# A minibinder against a bacterial response regulatory domain

The binder covers a largely hydrophobic surface on a bacterial response regulatory domain-containing protein: a helix face rich in methionine and leucine, with polar residues at either end and a proline-containing loop alongside. The 77-residue minibinder meets it with helices 1 and 3 and its N-terminal loop.

Target: MRRKKVLLVDDSHTVLMLHQMMMVERGYETLIARDGLEALARVEVEAPDLVVLDIHMPHLDGLQTCRALRERESTRHTPIILCSTRMEPASVQAGFDSGCTDYLTKPFAGSELAALLNRYLGSERGTRGD

Starting binder: MRTYKELVLRMVRIQRKMYRELYTEEEFEEIARIIDKYEKIFSGKDDETELFAYILEFDADLDKAFEEIRRRRRERQ

Predicted complex (target, then binder):
């Protein structure tokens, strides 16, 4: 059973590295993108199993990126987790209106993201790191 | 599994090694000062929300240093 592949999208090198370390430690394969345009290009080539997508990015933000992903046949049903530092109901609702699968507030623990990954990807064999 | 703080400190060590390889010794001096500053801050904090706020500041300070390096490189052209 191959590892599930997660695309992490954020405009911060530092945040991407931290989140990547969290997911690799838990047995996921990770890919990164620094903005929405790069994310759109990556999904066509790499076919990730799930996308973790920051909302606040330059050029094409996370809401716009999420809508674009939903318009593509290849990613129409791919789980998308939107991330933000904001929990305001209007911000959360805008995320779901864009077509996201779920919403996560930064900062989050690796266990919180892993729980969402398990929920939407299922645990086939997973990592036996314990 | 590493705690959030342990991951942050490990991340900083990896970044230091990576940037040392990517920049000249002179350029790296400024980057190293920033890394030293934030490594001390991260070591003294345990709260994940506080750590994350400083991660964002760290990233912004690094971006400024990278922009200054790019500016100086253009002046040498």
């Amino acid at each position: 059973m191959r590892r599930k592949k997660v695309l992490l999208v954020d405009d911060s090198h530092t945040v991407l590295m931290l989140h990547q370390m969290m997911m690799v430690e838990r047995g996921y394969e990770t890919l990164i993108a620094r903005d929405g345009l790069e994310a759109l290009a990556r999904v066509e080539v790499e076919a990730p199993d799930l996308v973790v997508l920051d909302i606040h990015m330059p050029h094409l933000d996370g809401l716009q990126t999420c809508r674009a992903l939903r318009e593509r046949e290849s990613t129409r049903h791919t789980p998308i987790i939107l991330c933000s530092t904001r929990m305001e109901p209007a911000s959360v609702q805008a995320g779901f209106d864009s077509g996201c699968t779920d919403y996560l507030t930064k900062p989050f623990a690796g266990s919180e993201l892993a729980a969402l990954l398990n929920r939407y990807l299922g645990s086939e064999r997973g990592t036996r790191g314990d | 599994m590493r705690t959030y703080k342990e991951l942050v400190l490990r991340m900083v060590r990896i970044q230091r090694k990576m940037y040392r390889e990517l920049y000249t010794e002179e350029e790296f001096e400024e980057i190293a000062r920033i890394i030293d500053k934030y490594e001390k801050i991260f070591s003294g904090k345990d709260d994940e929300t506080e750590l994350f706020a400083y991660i964002l500041e760290f990233d912004a300070d690094l971006d400024k240093a990278f922009e200054e390096i790019r500016r100086r490189r253009r002046e040498r052209q």

All structures and outcomes here are computed rather than measured, with each effect drawn from a comparison of predicted interfaces. Each trial mutates the template, the best design so far, and is judged against it.

## Trial 1: Position 1

Binder methionine 1, which rests against target Glu25 and Arg26, is changed to asparagine. Predicted binding is weaker. Asn1 only grazes Arg26, suggesting that methionine's long, flexible chain suits this edge better.

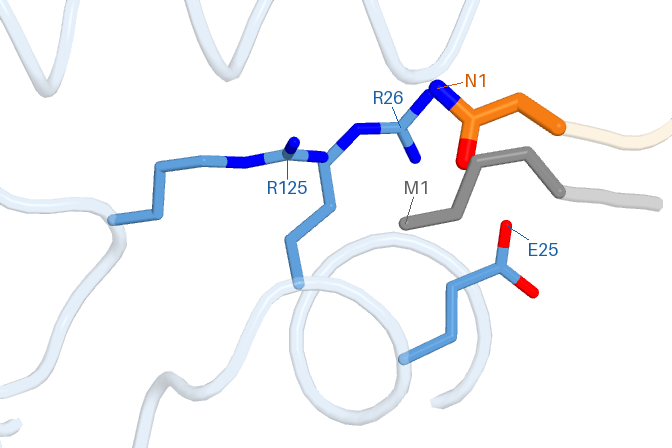
Methionine 1 (gray) to asparagine (orange), with target Glu25, Arg26 and Arg125 (blue). In every panel, a dashed line is a polar contact in that particular model; the text goes by what most predictions agree on, which may be fewer bonds.

## Trial 2: Position 52

In helix 3, phenylalanine 52 goes to tyrosine. The original ring lies against target Val15, Lys106 and Pro107. Computed binding goes up, and this becomes the template. Tyr52 keeps Lys106 and Pro107 while trading Val15 for target His19 and Phe108. The hydroxyl probably helps the ring span the gap between the target's helix and loop.

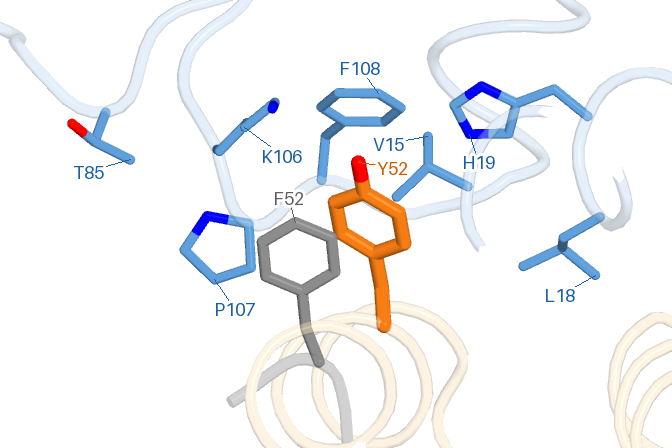
Phenylalanine 52 to tyrosine, among target Val15, His19, Lys106, Pro107 and Phe108.

## Trial 3: Position 53

Next door, alanine 53, which touches target Pro107, becomes methionine. The design ranks lower. Met53 hardly meets Pro107, and binder Thr49 loses its hydrogen bond to the backbone of target Ala109. A small residue may let helix 3 sit closer to this loop.

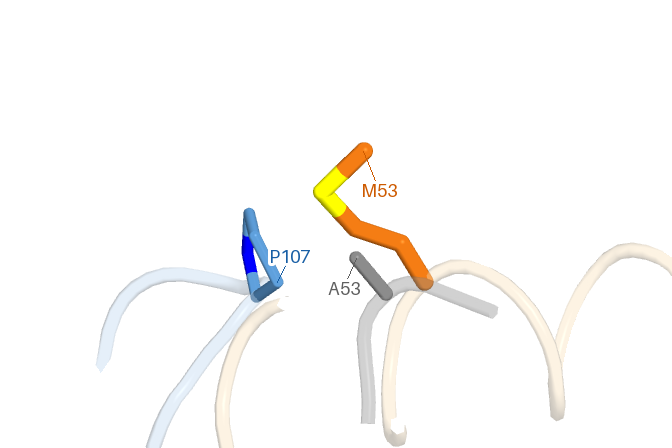
Alanine 53 to methionine, beside target Pro107.

## Trial 4: Positions 15, 53 and 59

Three mutations come together: glutamine 15 to threonine, alanine 53 to leucine and aspartate 59 to serine. Gln15, in helix 1, hydrogen-bonds to target Thr14 and touches Met17; Ala53 meets target Pro107; Asp59 hydrogen-bonds to target Ser12 and Thr14.

Predicted binding is much weaker. Both hydrogen bonds to Thr14 disappear, although Ser59 keeps the one to Ser12, and Leu53 finds no stable partner. Binder Glu48 also loses its bonds to target Gly110 and Ser111. The cost cannot be assigned to any one mutation.

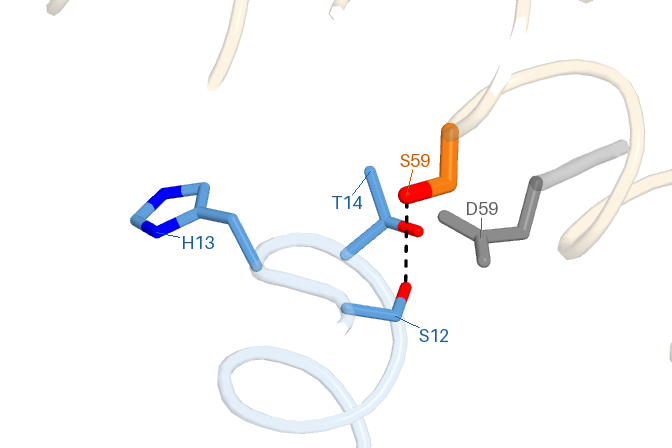
Aspartate 59 to serine, with target Ser12, His13 and Thr14.

## Trial 5: Position 56

Leucine 56 in helix 3, which brushes target Val15, Lys106 and Pro107, becomes tryptophan. Computed binding drops sharply. Trp56 makes fuller contact with Val15 and Lys106, but helix 1 loses contacts with target His13 and Met17. Perhaps the bulky indole disturbs the seating of both helices.

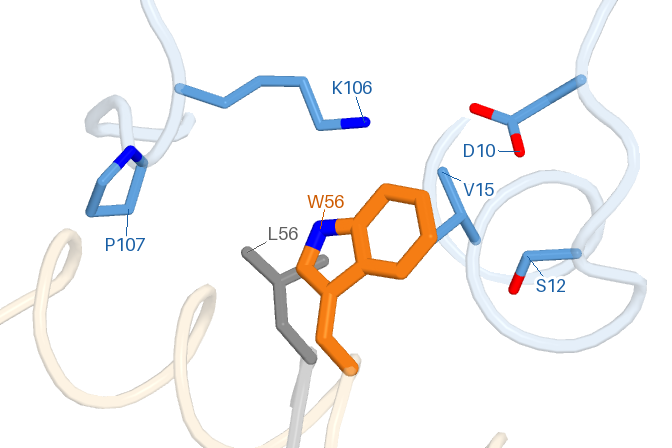
Leucine 56 to tryptophan, near target Val15, Lys106 and Pro107.

## Trial 6: Position 59

Aspartate 59, the hydrogen-bond partner of target Ser12 and Thr14, goes to proline. This design is predicted to bind far worse. Pro59 touches Thr14 but makes neither bond, and helix 1 loses some packing. Proline removes the charge and lacks an amide hydrogen, so it may also distort helix 3.

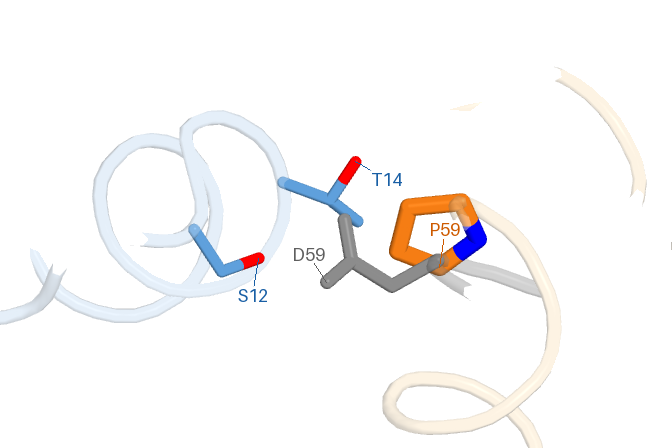
Aspartate 59 to proline, with target Ser12 and Thr14.

## Trial 7: Position 55

Isoleucine 55, on helix 3 against target Leu18, is shortened to valine. The variant ranks higher and becomes the template. Val55 touches the same leucine, so the contacts do not explain the gain.

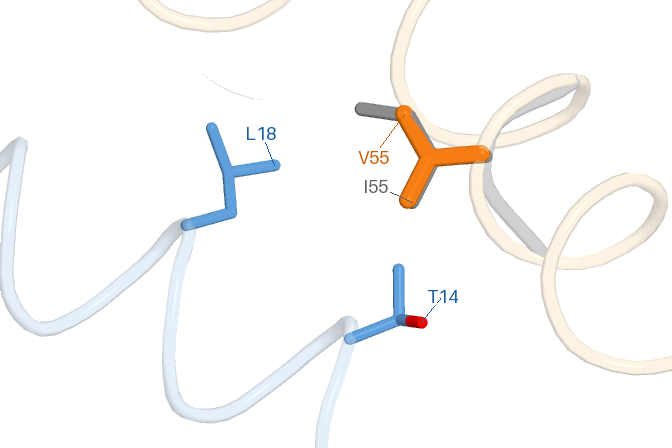
Isoleucine 55 to valine, beside target Thr14 and Leu18.

## Trial 8: Positions 18, 48 and 49

This trial changes methionine 18 to threonine, glutamate 48 to tyrosine and threonine 49 to leucine. Binder Met18 touches target His13. On helix 3, Glu48 touches target Ala109 and hydrogen-bonds to Gly110 and Ser111, while Thr49 touches target Pro107 and bonds to the Ala109 backbone.

Predicted binding is far weaker, and the binder shifts on the target. Thr18 now meets target Leu31, Tyr48 lies on target Met21 and Met22, and Leu49 covers target Pro107 through Ala109. Losing the hydrogen bonds that held helix 3 in register is a plausible cause, though no mutation is tested alone.

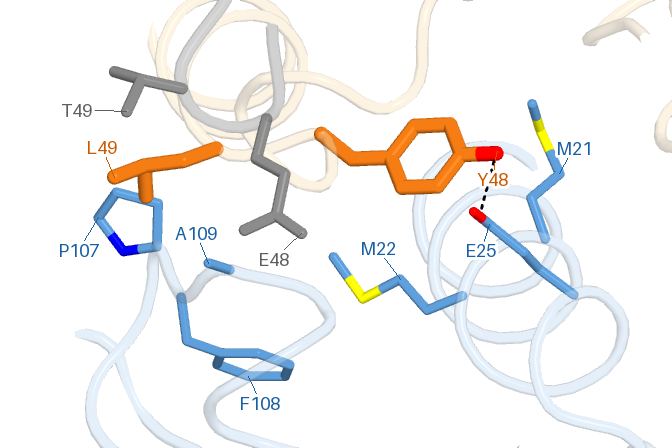
Glutamate 48 to tyrosine and threonine 49 to leucine, with the old binder overlaid on the new pose, near target Met21, Met22 and Pro107 through Ala109.

## Trial 9: Positions 4, 14 and 18

Helix 1 takes three mutations: tyrosine 4 to phenylalanine, isoleucine 14 to alanine and methionine 18 to glutamate. Tyr4 contacts target Leu18, Met22 and Gly110, Ile14 contacts target Met17, and Met18 contacts target His13.

The design is predicted to bind better, and all three enter the template. Phe4 keeps the same partners, Ala14 only skims Met17, and Glu18 adds a hydrogen bond to His13. Binder Tyr52 also gains one to target His19. These polar contacts may outweigh the lost packing, but the individual contributions cannot be separated.

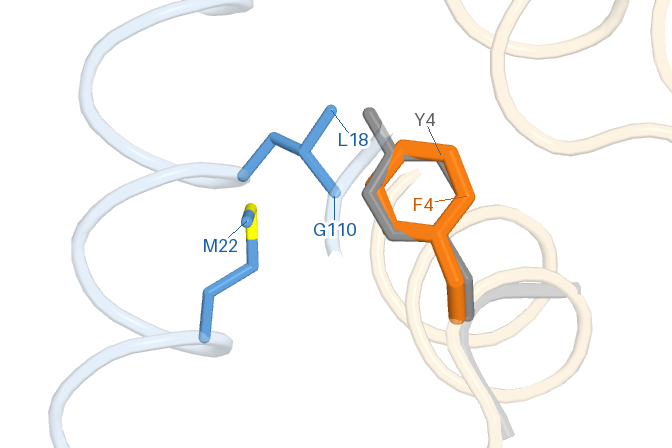
Tyrosine 4 to phenylalanine, with target Leu18, Met22 and Gly110.

## Trial 10: Position 52

Tyrosine 52 goes to methionine. In the template it touches target Leu18, Lys106, Pro107 and Phe108 and bonds to His19. Computed binding goes down. Met52 retains only Pro107 and Phe108, so a flexible chain apparently cannot reproduce the ring's bridge from loop to helix.

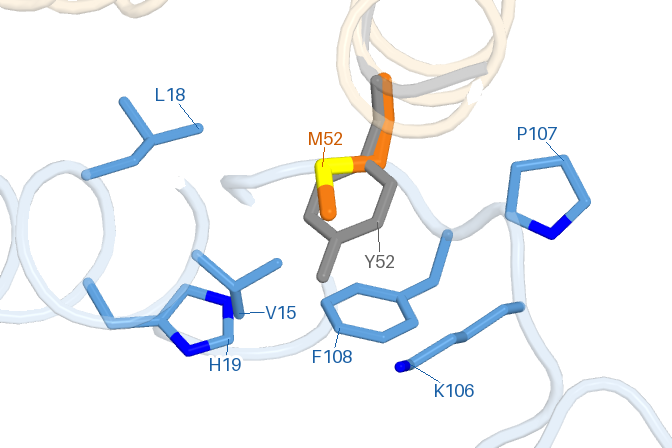
Tyrosine 52 to methionine, among target Leu18, His19 and Lys106 through Phe108.

## Trial 11: Position 59

Aspartate 59, still bonded to target Ser12 and Thr14, is lengthened to glutamate. Predicted binding is essentially unchanged, and the template stays. Glu59 touches Thr14 without either hydrogen bond. Those bonds therefore seem dispensable, and proline's penalty more likely reflects backbone strain or the missing charge.

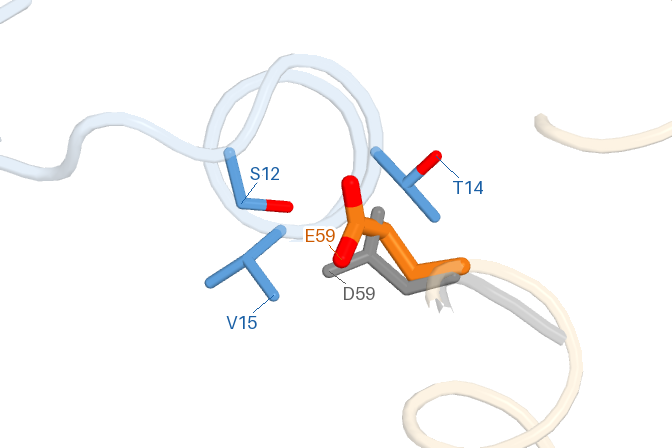
Aspartate 59 to glutamate, with target Ser12, Thr14 and Val15.

## Trial 12: Positions 2, 10 and 48

The mutations are arginine 2 to tyrosine, arginine 10 to lysine and glutamate 48 to isoleucine. Arg2 makes a salt bridge and a backbone hydrogen bond with target Glu25, Arg10 leans on target Met21, and Glu48 bonds to target Gly110 and Ser111.

The combination ranks far lower. Tyr2 keeps only the backbone bond, Lys10 scarcely reaches Met21, and Ile48 touches target Pro107 and Ala109 without hydrogen bonding. The lost polar interactions at two separate sites may share the blame.

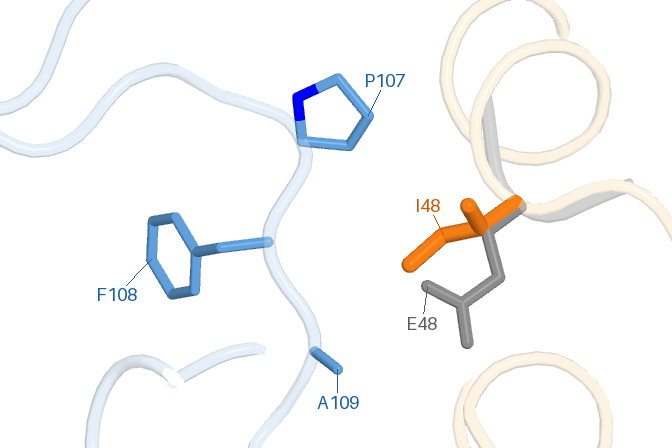
Glutamate 48 to isoleucine, with the old binder overlaid on the new pose, near target Pro107, Phe108 and Ala109.

## Trial 13: Positions 49, 52 and 55

Along helix 3, threonine 49 goes to arginine, tyrosine 52 to phenylalanine and valine 55 to leucine. Thr49 holds target Pro107 through Ala109, Tyr52 links that loop to target Leu18 and His19, and Val55 touches Leu18.

Computed binding falls steeply. Arg49 gains a salt bridge with target Glu112 and moves its hydrogen bond from Ala109 to the Pro107 backbone, while Leu55 adds target Thr14. Phe52, however, loses Leu18 and His19. Reversing the earlier gain at position 52 probably contributes, though either larger neighbor could also fit poorly.

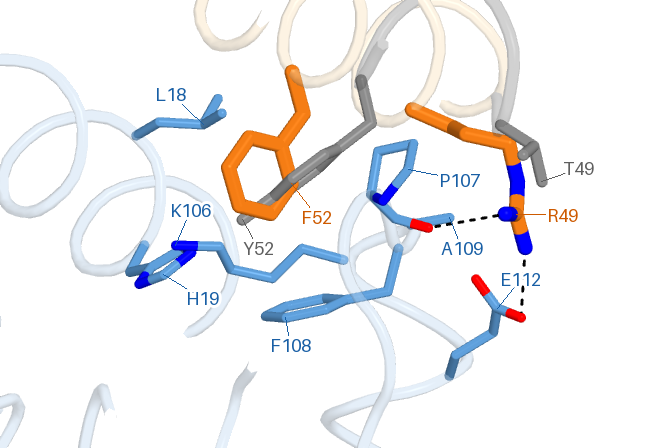
Tyrosine 52 to phenylalanine and threonine 49 to arginine, near target His19, Pro107, Ala109 and Glu112.

## Trial 14: Position 52

Tyrosine 52, spanning from target His19 to the Pro107 loop, becomes leucine. Predicted binding is much weaker. Leu52 reaches only target Pro107 and Phe108, and binder Glu48 loses its bonds to target Ser111. The ring may therefore help position nearby residues too.

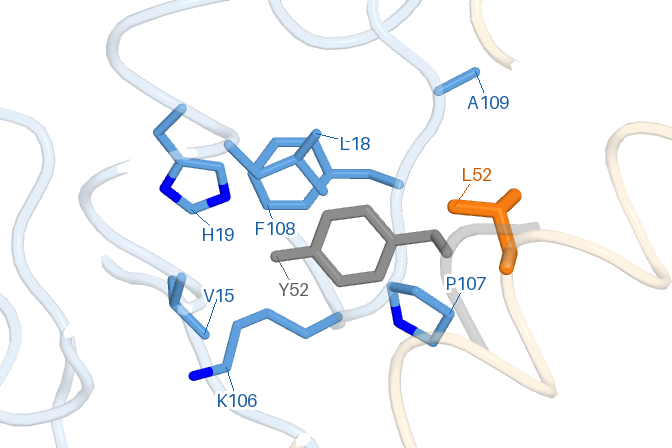
Tyrosine 52 to leucine, among target Leu18, His19 and Lys106 through Ala109.

## Trial 15: Position 1

Methionine 1, lying against target Glu25 and Arg26, is changed to histidine. The design is predicted to bind far worse. His1 makes no lasting contact, and binder Arg2 loses its whole grip on Glu25. Methionine seems to help hold the N-terminal loop against the target.

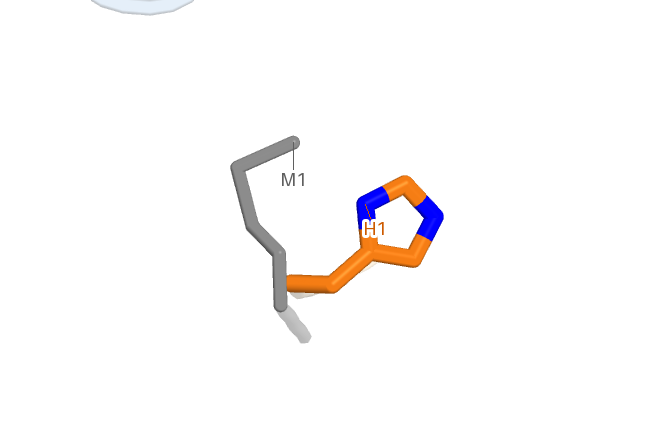
Methionine 1 to histidine, with the old binder overlaid on the new pose and no target residue near enough to draw.

## Trial 16: Position 10

Arginine 10, on helix 1 against target Met21, goes to glutamate. Computed binding holds about level, so the template keeps arginine. Glu10 still lies on Met21, suggesting that this contact depends on the side chain's carbon stem more than its charge.

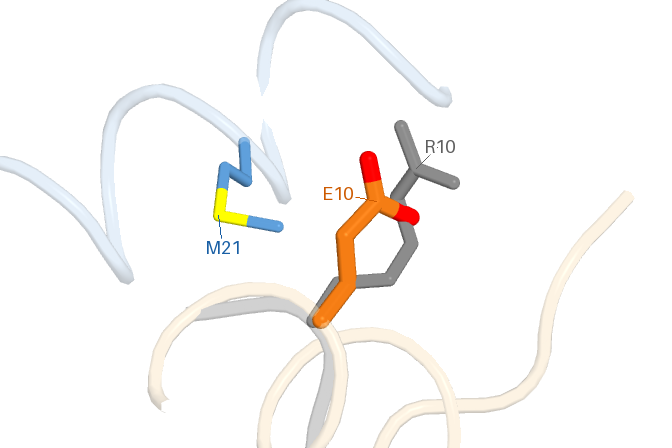
Arginine 10 to glutamate, beside target Met21.

## Trial 17: Position 52

Tyrosine 52, in contact with target Leu18, His19 and Lys106 through Phe108, becomes valine. The variant ranks lower. Val52 keeps only Pro107, and binder Thr49 and Ala53 lose contacts with that loop. Valine is presumably too short to bridge the site, though the contacts do not explain why it costs less than leucine.

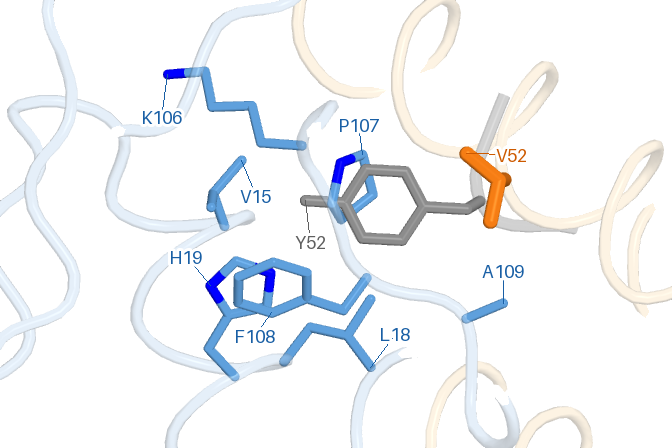
Tyrosine 52 to valine, among target Leu18, His19 and Lys106 through Ala109.

## What this target wants

The best design comes from trial 9 and is predicted to bind far better than the start. Its mutations leave Phe4, Ala14, Glu18, Tyr52 and Val55.

Final binder: MRTFKELVLRMVRAQRKEYRELYTEEEFEEIARIIDKYEKIFSGKDDETELYAYVLEFDADLDKAFEEIRRRRRERQ

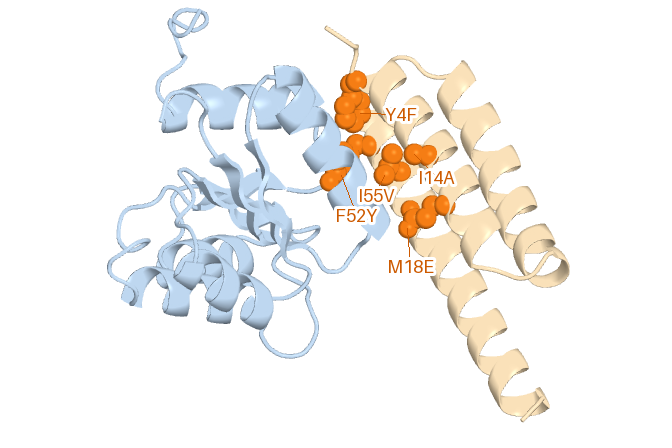
The final complex, with the target pale blue, the binder pale orange and side chains that differ from the start as orange spheres.

The predictions favor a hydrophobic center with polar contacts at its edges. Binder Phe4, Leu7, Val8, Met11 and Val55 cover target Met17, Leu18, Met21 and Met22. The clearest preference is for tyrosine at binder position 52, with its ring on the target's Pro107 loop and its hydroxyl available to His19.

At the edges, the favored design keeps Met1 and Arg2 on target Glu25, Gln15 on target Thr14, and Glu18 on target His13. Binder Glu48 and Thr49 hydrogen-bond to target Ala109 through Ser111. Apart from Met1, these edge residues are tested only in combination. Binder position 59 accepts either acidic residue, and position 10 tolerates charge reversal.

The predictions disfavor aliphatic replacements for Tyr52, extra bulk at binder positions 53 and 56, proline at 59, and asparagine or histidine at 1.